Engineer: This site on homoserine kinase asks a binder to pair with exposed backbone, cover greasy side chains and accommodate nearby charges, all at once. Our starting design is a 63-residue minibinder.

Target: MPLKPEDASRIEVPLSEVLPSPAGGVDTGKKPPEPPVGIGHHIEFPWNKEIKAVAIVPGFVVPTAEARAVLPEKYARNDVTFNLQRIALLPVALGQSPPDPELIHLAMQDRIHQPYRQTLIPGLCQVVESMSPKTQPGFLGVCLSGAGPTILALATSNFEEIANKIIEKTQVAQRE

Starting binder: RVRLALNGIFQIEASDDARRLKSPDPDFKVALLEVEGSMSVPLTDDGDDLDDVNEIDIDEIEE

Analyst: None of these binders has been made or tested, so every structure and binding effect is a prediction. The binder's third strand pairs with the target backbone at A53, A55 and V57. Its first two strands cover hydrophobic target residues, its fourth runs along the target loop around F45, and an acidic loop faces target R68 and R117. Each round mutates the baseline, the best binder so far.

Engineer: We begin with L4W. Binder L4 rests against target S145 and L152. Is that predicted to improve on the baseline?

Analyst: No, it is roughly equal, so the baseline stays. Tryptophan also reaches target A55 and T150, but hydrogen bonds to target S145, A147 and T64 disappear elsewhere. The extra packing may be offset by those losses.

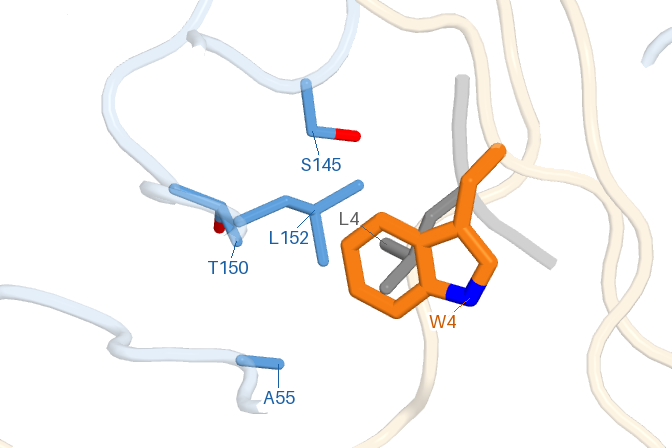
L4W beside target A55, S145, T150 and L152, with the old side chain gray, the new one orange and target residues blue. Here and below, any dashes link polar atoms that lie close in one sampled model; a bond that most other predictions lack is treated as absent in the text.

Engineer: Next come L43F and E55V. L43 touches target G40, and E55 has no lasting contact. Tighter or looser?

Analyst: Neither; predicted affinity matches the baseline. Phenylalanine spreads onto target I39 and H41, while valine stays unengaged. Covering more of this loop brings no evident gain.

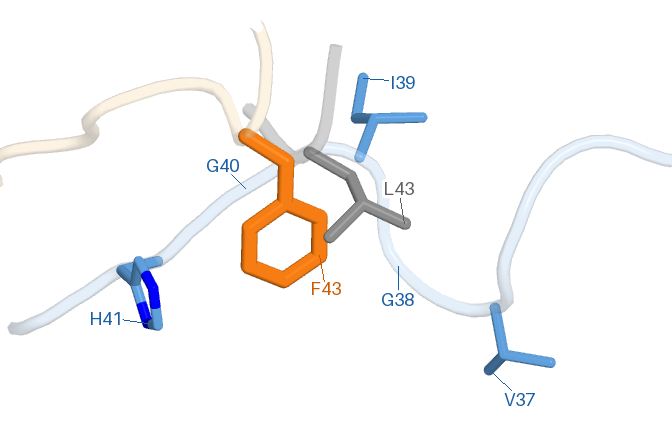
L43F beside target I39, G40 and H41.

Engineer: Explain what E55R does, reversing the charge at that unengaged position.

Analyst: It leaves predicted binding unchanged. Arginine finds no steady partner either, though binder N54 now leans on target S145. Position 55 probably contributes little to the interface.

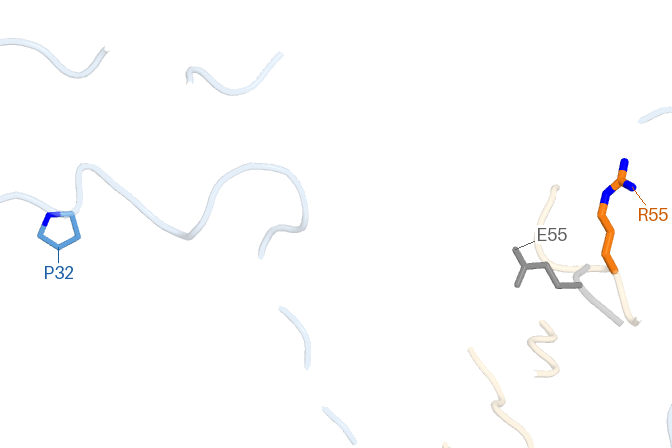
E55R near target P32.

Engineer: Take A5I with L32V. A5's backbone bonds to target S145 and G146, and L32 lies against target K52 and F159. An improvement?

Analyst: No, the prediction is about level. Isoleucine keeps the G146 bond and packs there, but loses the S145 bond. Valine retains both of leucine's partners, suggesting that a shorter hydrophobic side chain can serve.

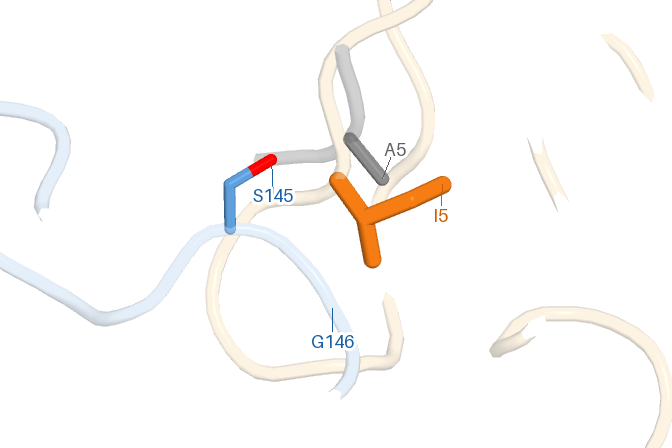
A5I beside target S145 and G146.

Engineer: D49 forms a salt bridge with target R68. Does D49E bind more tightly or more loosely?

Analyst: Neither, by prediction. The longer acid gives up R68 to pack against target H113 and hydrogen-bond with it, plausibly an even trade.

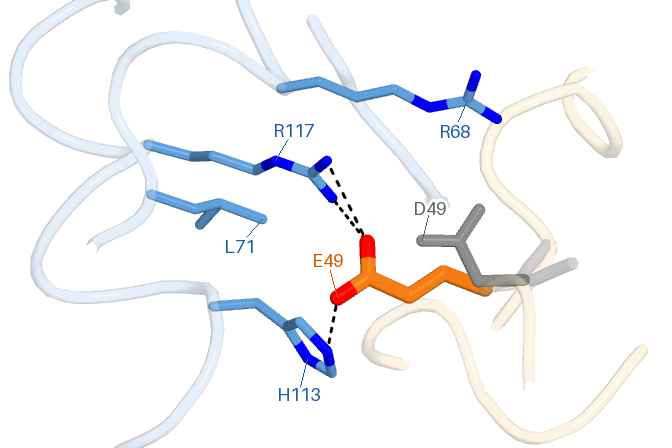
D49E among target R68, L71, H113 and R117.

Engineer: What do R3I and N54Q do? R3 has no steady partner, while N54 hydrogen-bonds to the backbone of target G148.

Analyst: They leave computed binding where it was. Neither new side chain holds a contact. The G148 bond goes, and binder N7 gains one to the backbone of target L144, which may compensate.

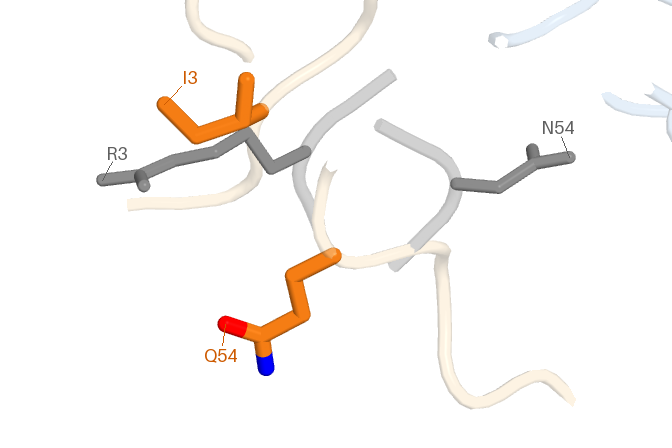
N54Q and R3I, with the old binder laid onto the new pose and no target residue close enough to draw.

Engineer: Now L6V and Q11M. L6 sits against target C143, and Q11 has no lasting contact. Is this better than the baseline?

Analyst: No, it is predicted to be comparable. Valine still meets C143, methionine finds no partner, and binder F10 loses touch with target P91. The smaller side chain at position 6 appears tolerated.

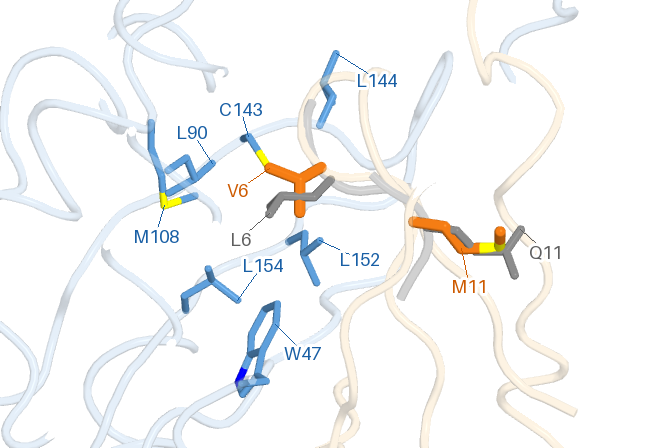
L6V and Q11M, with target W47, L90, M108, C143 and L152.

Engineer: R3W and D46E change residues without steady target contacts. Tighter or looser?

Analyst: Neither in the model. Tryptophan reaches target I39, and glutamate only grazes target K4. The binder's first strand loses contacts with target S145 while the following loop gains backbone bonds, so contacts seem merely redistributed.

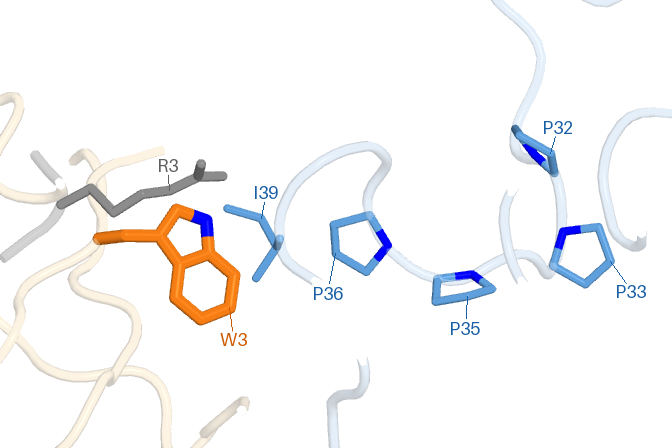
R3W near target P32, P33, P35, P36 and I39.

Engineer: L50 only brushes target G146. Explain the effect of L50S.

Analyst: Predicted binding is unchanged. Serine brushes the same residue, and binder D51 loses its backbone bond to target A147. Leucine's greasy side chain was probably burying little against the target.

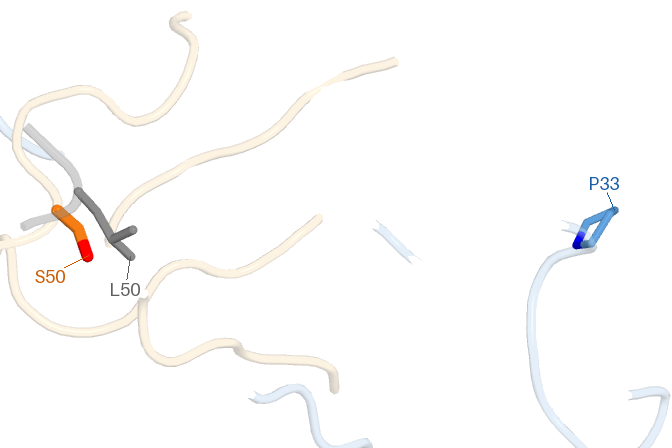
L50S near target P33.

Engineer: Consider N7D with D48Q. N7 lies against target D110 and C143, while D48 has no stable partner. Any improvement?

Analyst: No, they are modelled as roughly equal to the baseline. Aspartate trades that packing for a backbone-mediated bond with target H113, perhaps avoiding the like charge of D110. Glutamine hardly reaches target R68.

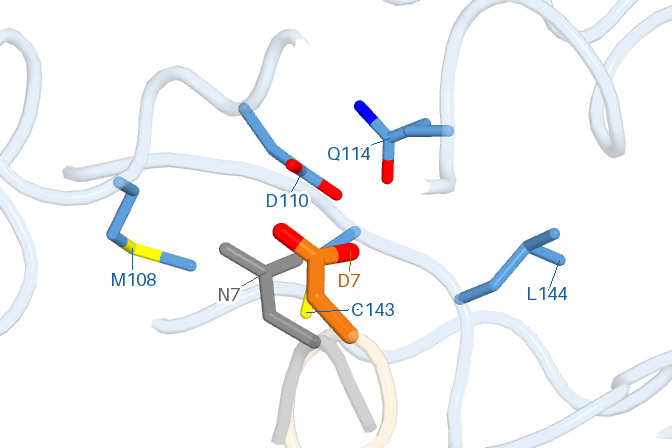
N7D among target M108, D110, Q114, C143 and L144.

Engineer: Then V35S and D51W. V35 covers target W47 and A53. D51 forms salt bridges with target R68 and R117, and both packs against and bonds to target A147. Tighter or looser?

Analyst: Neither; expected affinity holds, and we still have the starting binder as baseline. Serine loses valine's contacts. Tryptophan packs against target I112 and H113 and makes a backbone-mediated bond with R117. The pose shifts, so a different fit may be making up for the lost salt bridges.

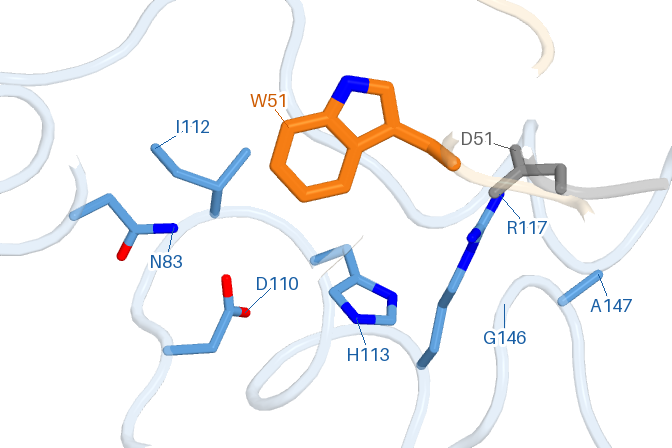
D51W near target I112, H113, R117, G146 and A147.

Engineer: What do L6I and S40N do? L6 contacts target C143, and S40 hydrogen-bonds to target H42.

Analyst: They enhance predicted binding, and both enter the baseline. Isoleucine keeps C143 and adds target W47, while asparagine only skims target F45. The fourth strand changes register: binder M39 pairs with F45 instead of target I43, and packs against target W47 and L94. Better hydrophobic coverage may explain the gain, but neither mutation can be credited alone.

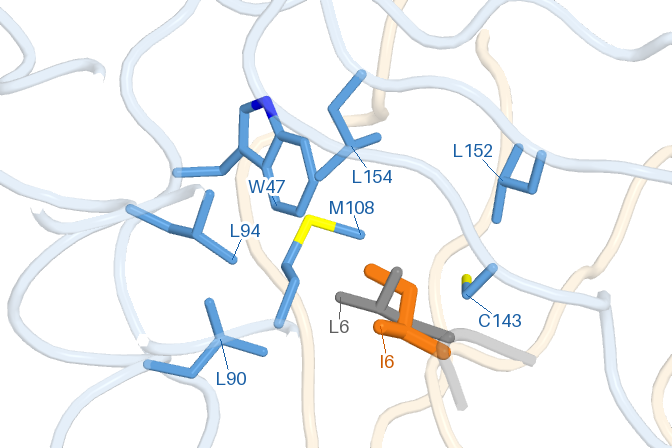
L6I among target W47, L90, L94, M108, C143 and L152.

Engineer: On that baseline come F28I and D52M. F28 covers target I56, P58, I167 and T170, and D52 hydrogen-bonds to target T64. An improvement?

Analyst: No, the prediction is about equal, so neither is kept. Isoleucine retains only P58 and I167, methionine grazes target V18 and L19, and the fourth strand returns to its earlier register. The contacts don't explain why those losses cost so little.

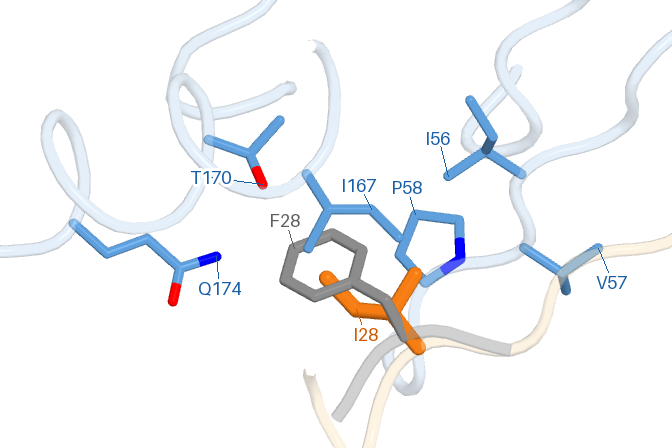
F28I beside target I56, P58, I167 and T170.

Engineer: L50 still just brushes target G146. Is L50P tighter or looser?

Analyst: Looser, by prediction, so it is dropped. Proline has the same marginal contact, but binder I6 leaves target W47 and binder F10 leaves target I87, despite some new packing elsewhere. Proline restricts the backbone, which in this version of the loop may disturb the wider fit.

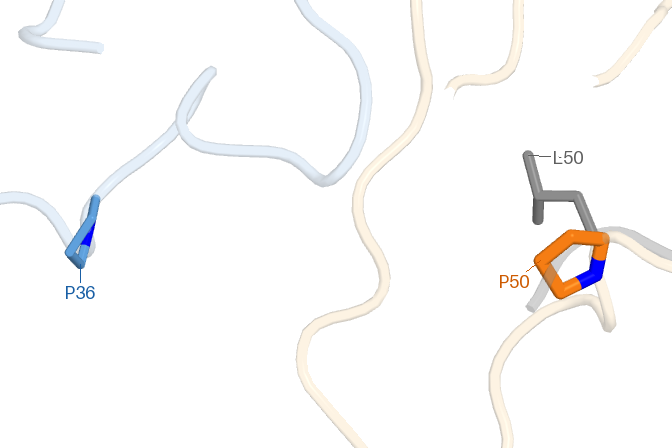
L50P near target P36.

Engineer: Explain G37D with D48E. In this baseline, G37 hardly meets target W47, and D48 has a salt bridge with target R68.

Analyst: They strengthen computed binding and are carried forward. D37 pairs backbone to backbone with W47, E48 holds no steady contact, and binder N7 gains packing against target D110. The added pairing may secure the fourth strand, though the mutations' effects can't be separated.

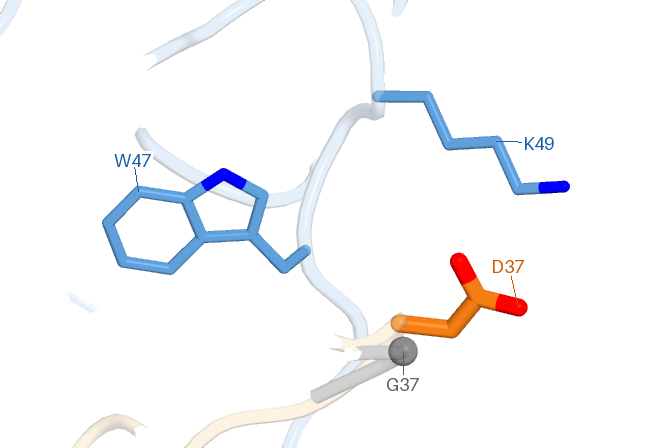
G37D beside target W47 and K49.

Engineer: Now L21W with D49E. L21 rests on target F159 and E160. D49 at this stage packs against and hydrogen-bonds to target H113. Does this beat the baseline?

Analyst: No, it is a large predicted step backward, and is discarded. Tryptophan adds target A163 and a hydrogen bond to target N164. Glutamate keeps the H113 bond and engages target R68 and R117. However, binder V30 loses target I56, binder A5 loses its bond to target G146, and binder D37 approaches the like charge of target E44. D49E alone was neutral earlier, so tryptophan's bulk is a suspect, but that was on a different baseline.

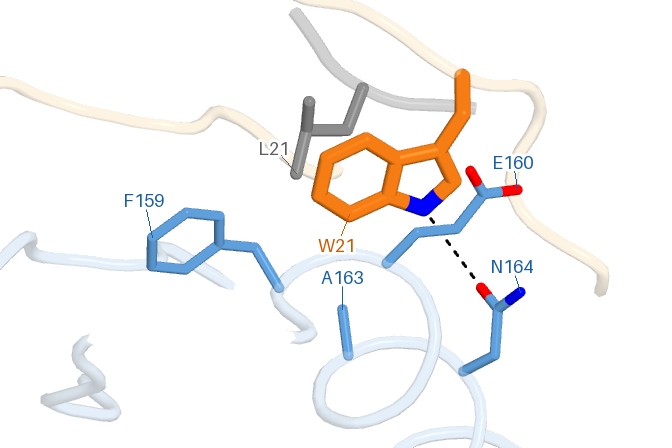
L21W beside target F159, E160, A163 and N164.

Engineer: Take L50P again, now with D37 and E48 present. L50 still barely reaches target G146. Tighter or looser?

Analyst: Tighter in this prediction, and it joins the baseline. Proline's backbone accepts a hydrogen bond from target R68. Binder F10 gains target F45 and binder I12 gains target L152, although binder D37 sits near the like charge of target E44. The same mutation hurt before, so its rigidity probably pays only in the right surroundings, perhaps with E48 nearby.

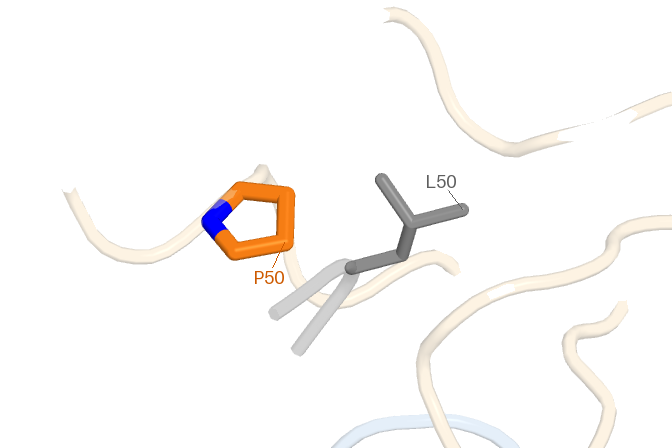
L50P, with the old binder laid onto the new pose and no target residue close enough to draw.

Engineer: What do V35F and P50E do? V35 contacts target W47, and P50 has that backbone bond to target R68.

Analyst: They sharply impair predicted binding and are rejected. Phenylalanine adds target K52 and A53, while glutamate holds no contact. Binder I6, F10 and I12 lose target W47, I87 and L152 respectively, though I6 finds other partners. Crowding by the ring, a loosened loop, or both could be responsible.

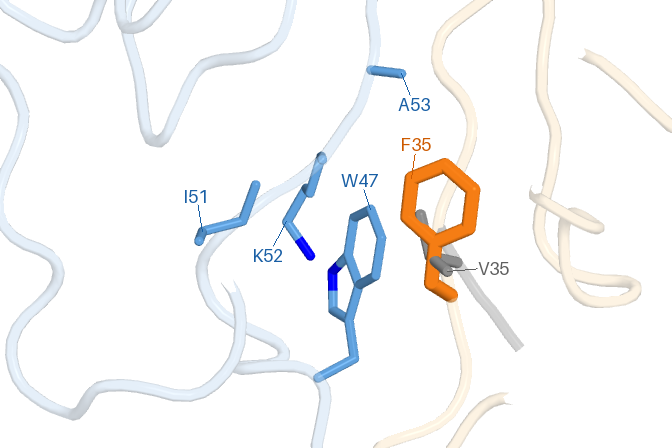
V35F beside target W47, I51, K52 and A53.

Engineer: Which design comes out best overall?

Analyst: The one carrying L6I, G37D, S40N, D48E and L50P. It is predicted to bind far better than the start, with a confidently modelled interface.

Its sequence: RVRLAINGIFQIEASDDARRLKSPDPDFKVALLEVEDSMNVPLTDDGEDPDDVNEIDIDEIEE

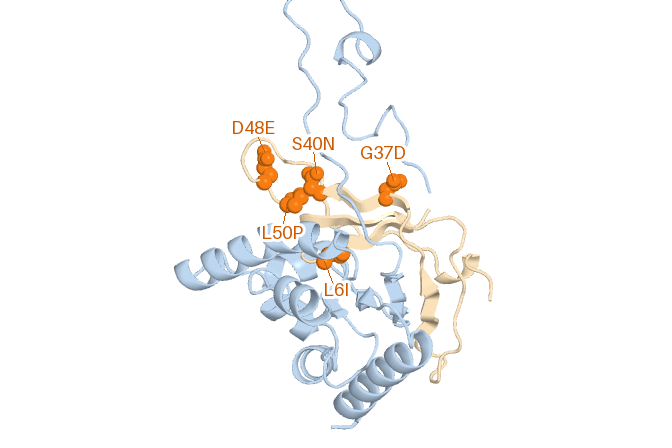
The whole final complex, with the target pale blue, the binder pale orange and side chains that differ from the start as orange spheres.

Engineer: So what does this target want from a binder?

Analyst: The predictions favor backbone pairing flanked by hydrophobic packing. Binder K29, A31 and L33 pair with target V57, A55 and A53, while binder S38 and N40 pair with target F45 and I43. Binder I6 and I12 supply aliphatic side chains against target W47, and binder F10 lays an aromatic ring across target F45, I87, L90 and P91. Binder L21, F28, V30 and L32 cover the face around target I56, F159 and I167.

The polar edge suits acids, with binder E34 meeting target K52 and binder D52 meeting target R68 and R117. Proline at binder position 50 is favored only in the later background.

Be wary of large aromatics at binder positions 21 and 35, since each appeared in a pair predicted to bind much worse. Expect little from changing positions 3 or 55. Above all, avoid judging a side chain by its added contacts alone, because they often came with losses elsewhere in the interface.